# Fitting a Minibinder to a Surface of Mixed Chemistry

A surface that mixes hydrophobic and charged side chains poses a double problem. A binder must cover the nonpolar patches, yet any charge it removes from water needs a new partner. The target here, an envelope protein from Enterobacteriaceae, presented such a surface along its helices. All structures and binding effects described below were computed, and none has been tested by experiment.

Target sequence: MFKPRLLKKKLKNENTSYSQIVTECRMRYAVQMLLMDNKNITQVAQLCGYSSTSYFISVFKAFYGLTPLNYLAKQRQKVMW

Starting minibinder, 80 residues: FPPHSPAEIERLRERGEREARAFIARNLPTLRRAAGSRSLSEVVAAAADGFVADAVRTGEVGQEALGSFVFYVLEALVSQ

The two are predicted to dock like this:
């Protein structure tokens, strides 16, 4: 039997939340899509569920410390458009 | 390089939901065993890495699939 309050309590005890875990998974998905080099930043944002590319960039930067473009440049030592 | 159309996004969403349920059905015993020695967030993160890697390699999934995947894994681990 599923107990949503128990889930919320267990996640709080791990210093996280459902939404934080989902955001983390979205950011990991974003990185894998970016590294495939067959999608632009707008397409990646769209697939990760962000209606605004600029908002996606801000969330990505908050999570990784770099914009998606700078992240790719660091991985490949050059700036992707 | 064209953007995904709304129809393609909806198709990716539906495929992603189906793939998330299939992944969990195949992997639940392994996930439960891992939860015995790891935190819920660690188990979910590791499972998500596998799910996302397969989705990217064999076909793309939409963001609802990631949310659904996280929810279903957590539901399965907490319910038992």
């Amino acid at each position: 039997m599923f107990k949503p309050r128990l889930l919320k309590k267990k996640l709080k005890n791990e210093n996280t939340s459902y939404s934080q875990i989902v955001t983390e998974c979205r950011m990991r998905y974003a990185v894998q899509m970016l590294l495939m080099d067959n999608k632009n930043i707008t397409q990646v944002a769209q697939l990760c569920g962000y209606s605004s590319t600029s908002y996606f960039i801000s969330v990505f930067k908050a999570f990784y410390g770099l914009t998606p473009l700078n992240y790719l440049a660091k991985q490949r030592q050059k700036v992707m458009w | 390089f064209p953007p995904h159309s709304p129809a393609e996004i909806e198709r990716l969403r539906e495929r992603g939901e189906r793939e998330a349920r299939a992944f969990i059905a195949r992997n639940l015993p392994t996930l439960r065993r891992a939860a015995g020695s790891r935190s819920l967030s660690e188990v979910v993160a590791a499972a998500a890495d596998g799910f996302v890697a397969d989705a990217v390699r064999t076909g793309e999934v939409g963001q609802e699939a990631l949310g659904s995947f996280v929810f279903y894994v957590l539901e399965a681990l907490v319910s038992q």

The binder met the target mainly through its helices 2 and 3 and the neighboring loops. Each step altered the template, meaning the best design so far, and was judged against it. Changes always refer to binder residues.

## Step 1. G67->P

G67->P was predicted to stabilize the complex. At this position in helix 3, glycine and proline both made a backbone hydrogen bond to target Y18. Nearby, binder Q63 gained contact with target Y29, while binder V61 lost its backbone hydrogen bond to that tyrosine. These contacts offered no clear explanation, but replacing a flexible glycine may have steadied the helix. P67 entered the template.

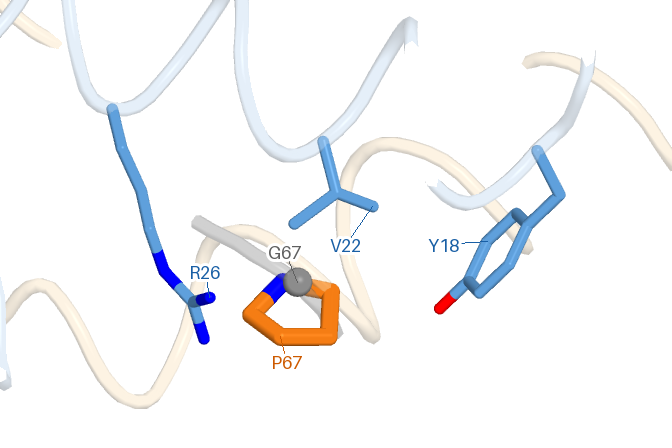
G67->P beside target Y18, V22 and R26, with the old residue in gray, the new one in orange and the target's residues in blue. In every panel, a dashed line is a polar contact in that particular model; the text goes by what most predictions agree on, which may be fewer bonds.

## Step 2. V52->W/V70->Y

V52->W/V70->Y came out far behind in the prediction. In the template, V52 of helix 2 rested against target Y29 and Q32, and V70 of helix 3 sat among target Y18, I21, V22 and C25. The variant could not be placed reliably on the target and was dropped. Probably at least one aromatic ring was too large for a space that had held valine.

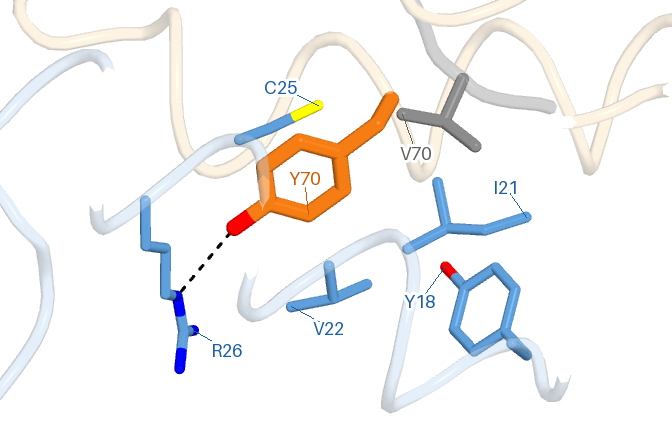
V70->Y among target Y18, I21, V22, C25 and R26.

## Step 3. F1->I/D49->K

F1->I/D49->K underperformed in silico. The binder's terminal F1 had lain against target K39, Q43 and L47, whereas isoleucine found no lasting partner. In helix 2, D49 had formed a salt bridge with target R28, but lysine only grazed target Q32. Placing a positive charge near arginine was a plausible cost, though it could not be separated from the loss of the ring. Neither change was kept.

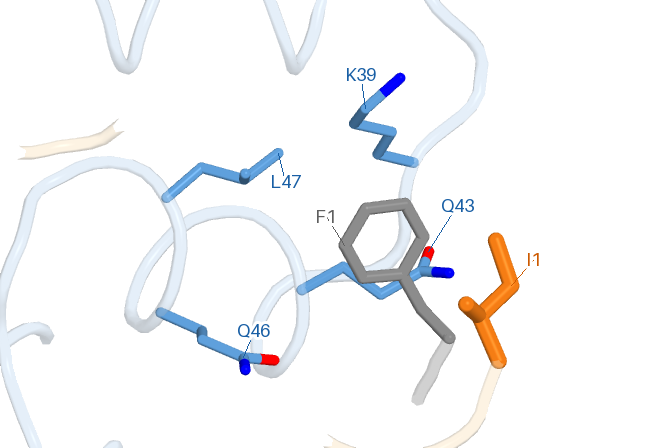
F1->I with target K39, Q43, Q46 and L47.

## Step 4. V70->L

V70->L was predicted to destabilize the complex severely. Valine had fitted among target Y18, I21, V22 and C25, and with leucine no dependable binding arrangement emerged. Both residues are hydrophobic, but leucine is longer and branches farther from the backbone. The pocket therefore seemed to select for size and shape, and valine stayed.

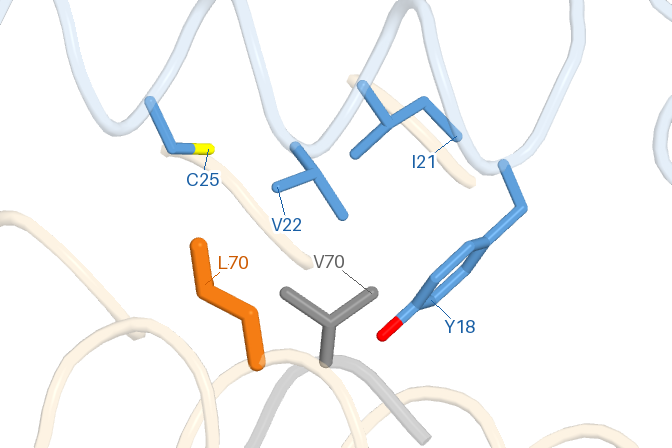
V70->L among target Y18, I21, V22 and C25.

## Step 5. F71->D

F71->D was expected to hurt binding greatly. F71, in helix 3, had leaned on target Y18, while the aspartate variant had no well-defined position on the target. The change probably both removed aromatic packing and brought a strongly hydrated charge to a nonpolar patch. The template retained F71.

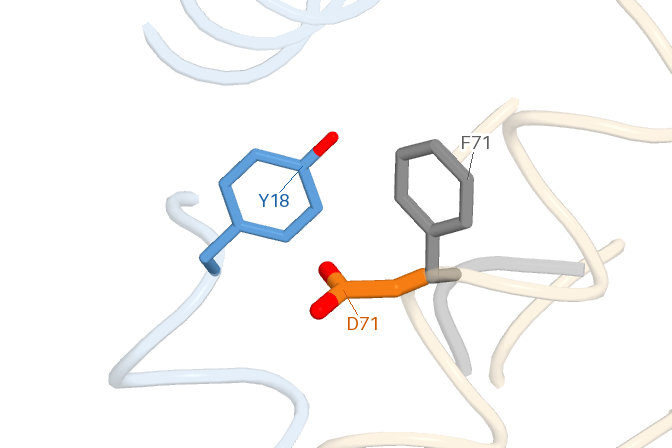
F71->D next to target Y18.

## Step 6. L40->E/P67->L

The prediction put L40->E/P67->L far behind the template. L40, in helix 2, had contacted target K10 and L11 and made a backbone hydrogen bond to target E14, while P67 had bonded to target Y18. The new complex was too uncertain for its contacts to be read. Glutamate may have been repelled by target E14, or leucine may have crowded helix 3. Both changes were discarded.

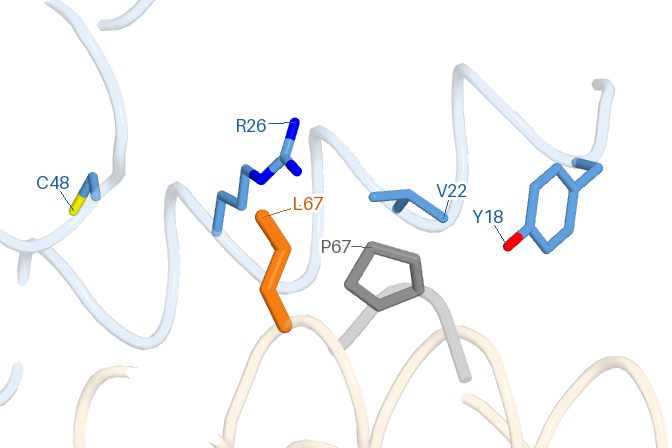
P67->L, laid onto the template's pose, with target Y18, V22, R26 and C48.

## Step 7. V61->F/Q63->F

V61->F/Q63->F came out about level in the prediction. Both positions lay in the loop between helices 2 and 3. F61, like valine, only brushed target Y29. F63 gave up glutamine's hydrogen bond to target R26 and spread across target R26, Y29, L47, C48 and G49. Broader packing may have offset the lost polar bond, and the template was left unchanged.

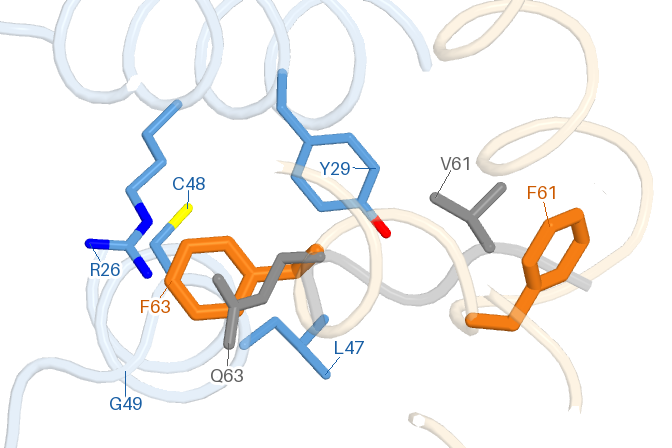
V61->F/Q63->F with target R26, Y29, L47, C48 and G49.

## Step 8. D49->Y

D49->Y was predicted to diminish binding sharply. Aspartate had both touched target R28 and paired with its charge, whereas the tyrosine variant yielded no trustworthy complex. This single change suggested that a small acid suited the position, although lost charge and added bulk could each have contributed. D49 remained.

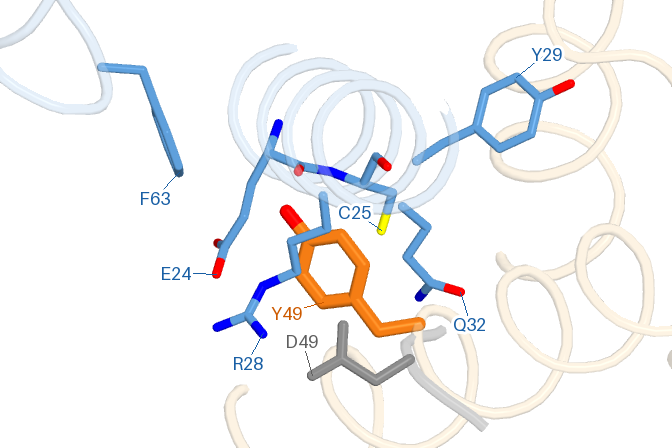
D49->Y, superimposed on the template's pose, with target residues including E24, C25, R28, Y29 and Q32.

## Step 9. L66->K/F71->V

L66->K/F71->V underperformed badly in silico. In helix 3, L66 had nestled against target C25, R26 and Y29, and F71 against target Y18. The variant's placement was unresolved. Lysine may have been repelled by target R26, and valine may have been too short to replace the ring. The pair was not carried forward.

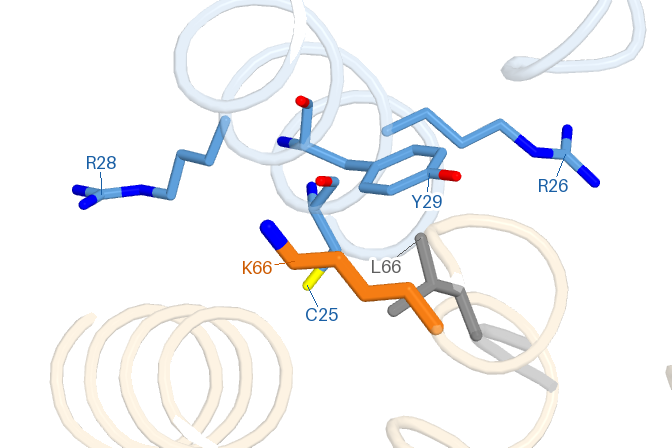
L66->K, laid onto the template's pose, with target C25, R26, R28 and Y29.

## Step 10. A45->S/L74->F

A45->S/L74->F was expected to hurt considerably. A45, in helix 2, had only skimmed target E24 and R28, while L74, in helix 3, had pressed against target L7 and L11. No reliable arrangement was found for the variant, which was set aside. A rigid ring might have fitted poorly against those leucines, but an effect of serine, a weaker helix former than alanine, could not be excluded.

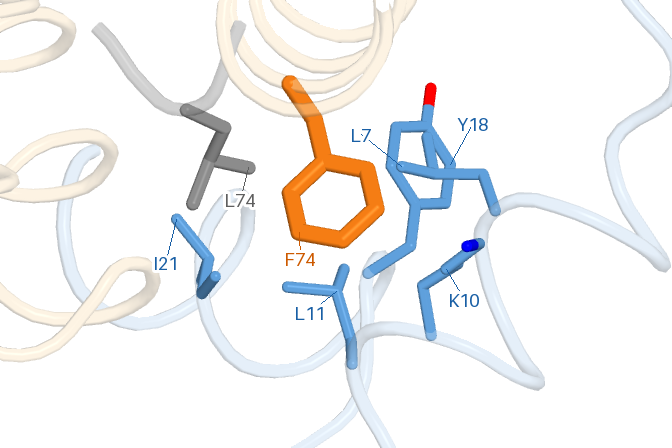
L74->F with target L7, K10, L11, Y18 and I21.

## Step 11. L74->M

L74->M came out behind in the prediction. Methionine kept the contact with target L7 but reached target Y18 instead of L11, and binder L40 also lost touch with target L11. The unbranched chain apparently covered this hydrophobic patch less well than leucine, which stayed in the template.

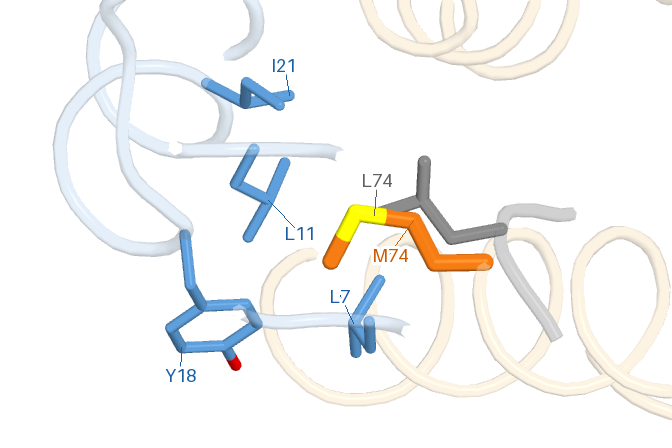
L74->M with target L7, L11, Y18 and I21.

## Step 12. L40->K/D49->S

L40->K/D49->S was predicted to destabilize the complex greatly. Lysine replaced a leucine that had lain against target K10 and L11, and serine removed the charge that had paired with target R28. The model gave no credible new contacts. Repulsion from target K10, poorer packing or the missing salt bridge could have been responsible, and neither change was adopted.

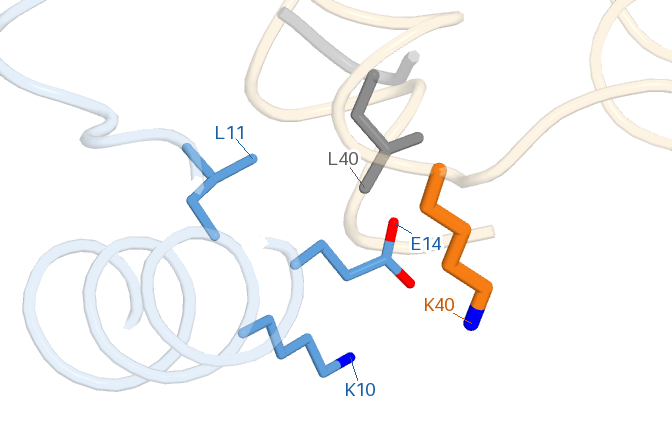
L40->K beside target K10, L11 and E14.

## Step 13. A45->L/V56->R

A45->L/V56->R was predicted to boost binding. Both changes lay in helix 2. Leucine settled against target E24 and R28, which alanine had scarcely reached, and arginine exchanged valine's contacts with target M33 and M36 for a salt bridge to target D37. Binder D49 lost its packing against target R28 but kept the salt bridge, and binder V70 lost contact with target C25.

Long charged side chains have nonpolar stems that leucine can cover, so the gain could have come from packing, from the new ion pair or from both. The two changes entered the template.

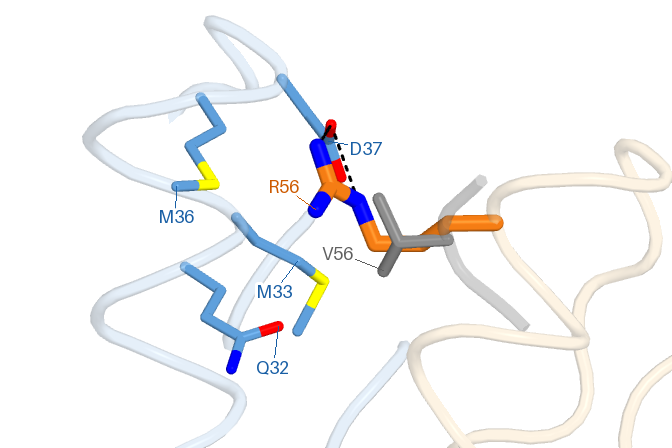
V56->R with target Q32, M33, M36 and D37.

## Step 14. S39->H/L74->Y

S39->H/L74->Y fell far behind in the prediction. In the loop before helix 2, histidine touched target E14 as serine had. Tyrosine kept target L7 and L11 and added Y18, but contacts along helix 2 shifted. Binder L40 lost target L11, binder V44 lost target I21, and binder L45 traded target R28 for I21, while binder D49 regained packing against target R28.

Every replacement of L74 had accompanied a setback, suggesting that tyrosine disturbed the neighboring fit, although its effect was not isolated. The template stood.

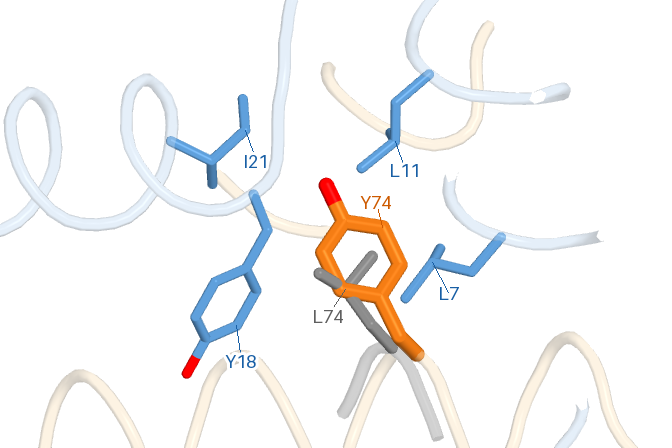
L74->Y with target L7, L11, Y18 and I21.

## Step 15. D49->Q/V70->F

D49->Q/V70->F was predicted to diminish binding substantially. The binder adopted a different pose, with F70 against target C25, R26 and Y29 instead of valine's partners Y18, I21 and V22. Binder Q49 lacked the salt bridge to target R28, and instead touched target Y29 and hydrogen-bonded to target Q32. An oversized ring, the missing charge or both may have displaced the binder, and the variant was dropped.

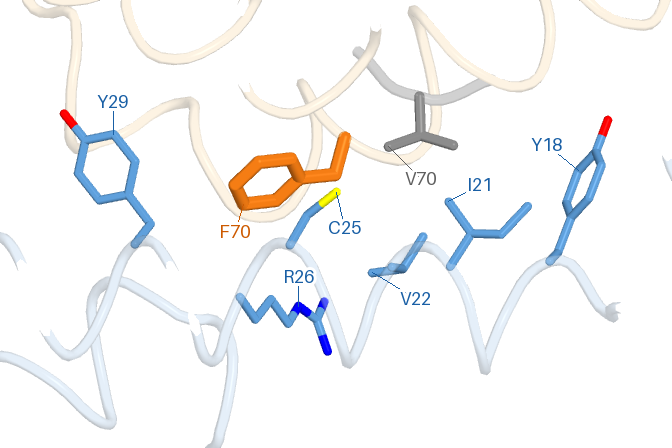
V70->F with target Y18, I21, V22, C25, R26 and Y29.

## Step 16. F1->P/S41->R

F1->P/S41->R outperformed the template in silico. In helix 2, arginine lost serine's side-chain hydrogen bond to target E14 but preserved the backbone bond and the contact with target I21. It also reached target E24 to form a salt bridge. Proline made no persistent contact where F1 had touched target Q43. The ion pair was a plausible benefit, but the changes were tested only together, and both were kept.

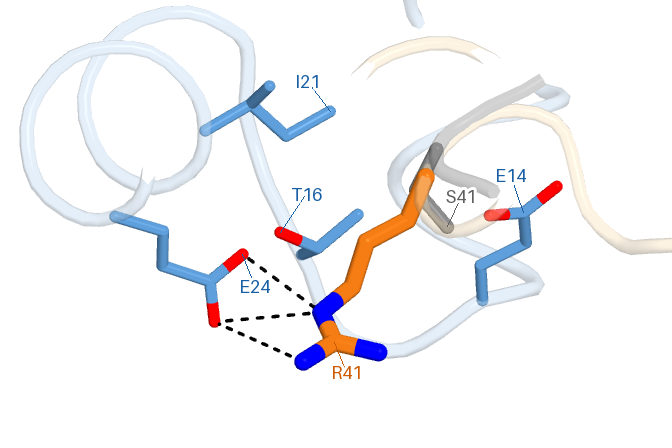
S41->R with target E14, T16, I21 and E24.

## Step 17. Q63->P/P67->A

Q63->P/P67->A was expected to help. In the loop, P63 lay against target L47, whereas glutamine had touched target G49. A67 retained the backbone hydrogen bond to target Y18 and added contact with target V22, and binder P2 gained a backbone hydrogen bond to target Q43. Proline may have stiffened the loop while alanine suited the helix, though their separate effects were unknown. Both joined the template.

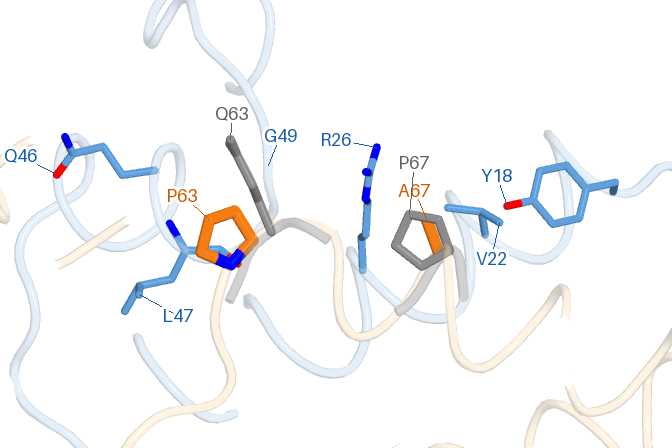
Q63->P/P67->A with target Y18, V22, R26, Q46, L47 and G49.

## The resulting design

The design from step 17 was the best overall and came out far ahead of the start in the prediction. It differed from the start by F1->P/S41->R/A45->L/V56->R/Q63->P/G67->A, and its interface was modeled with confidence.

Final sequence: PPPHSPAEIERLRERGEREARAFIARNLPTLRRAAGSRSLREVVLAAADGFVADARRTGEVGPEALASFVFYVLEALVSQ

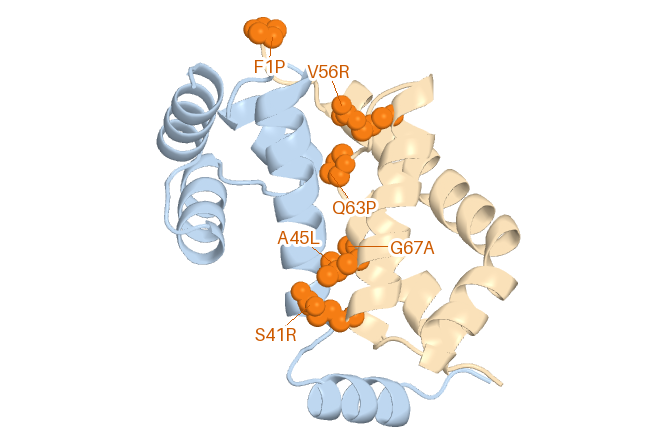
The whole final complex, with the target in pale blue, the binder in pale orange and the side chains that differ from the start as orange spheres.

## What this target wants from a binder

The predictions favored a closely fitted hydrophobic face on helix 3. Binder V70 suited the pocket at target Y18, I21 and V22, binder L74 matched target L7 and L11, and binder F71 covered target Y18. The best design also retained leucines at binder positions 40 and 66, with a compact alanine at 67 and proline in the loop at 63.

Along helix 2, the favored designs met the target's charges with opposite ones: binder R41 with target E24, binder D49 with target R28, and binder R56 with target D37. Binder L45 added packing between these charged groups. Support for R41, L45, R56, P63 and A67 came only from paired changes.

The clearest things to avoid, each seen in a single change, were a larger residue at 70, methionine at 74, an acid at 71 and a bulky neutral residue at 49. Paired changes also cautioned against charges at 40 or 66 and aromatic rings at 74. Overall, the predictions favored nonpolar side chains of matching shape in the core, with complementary charges around it.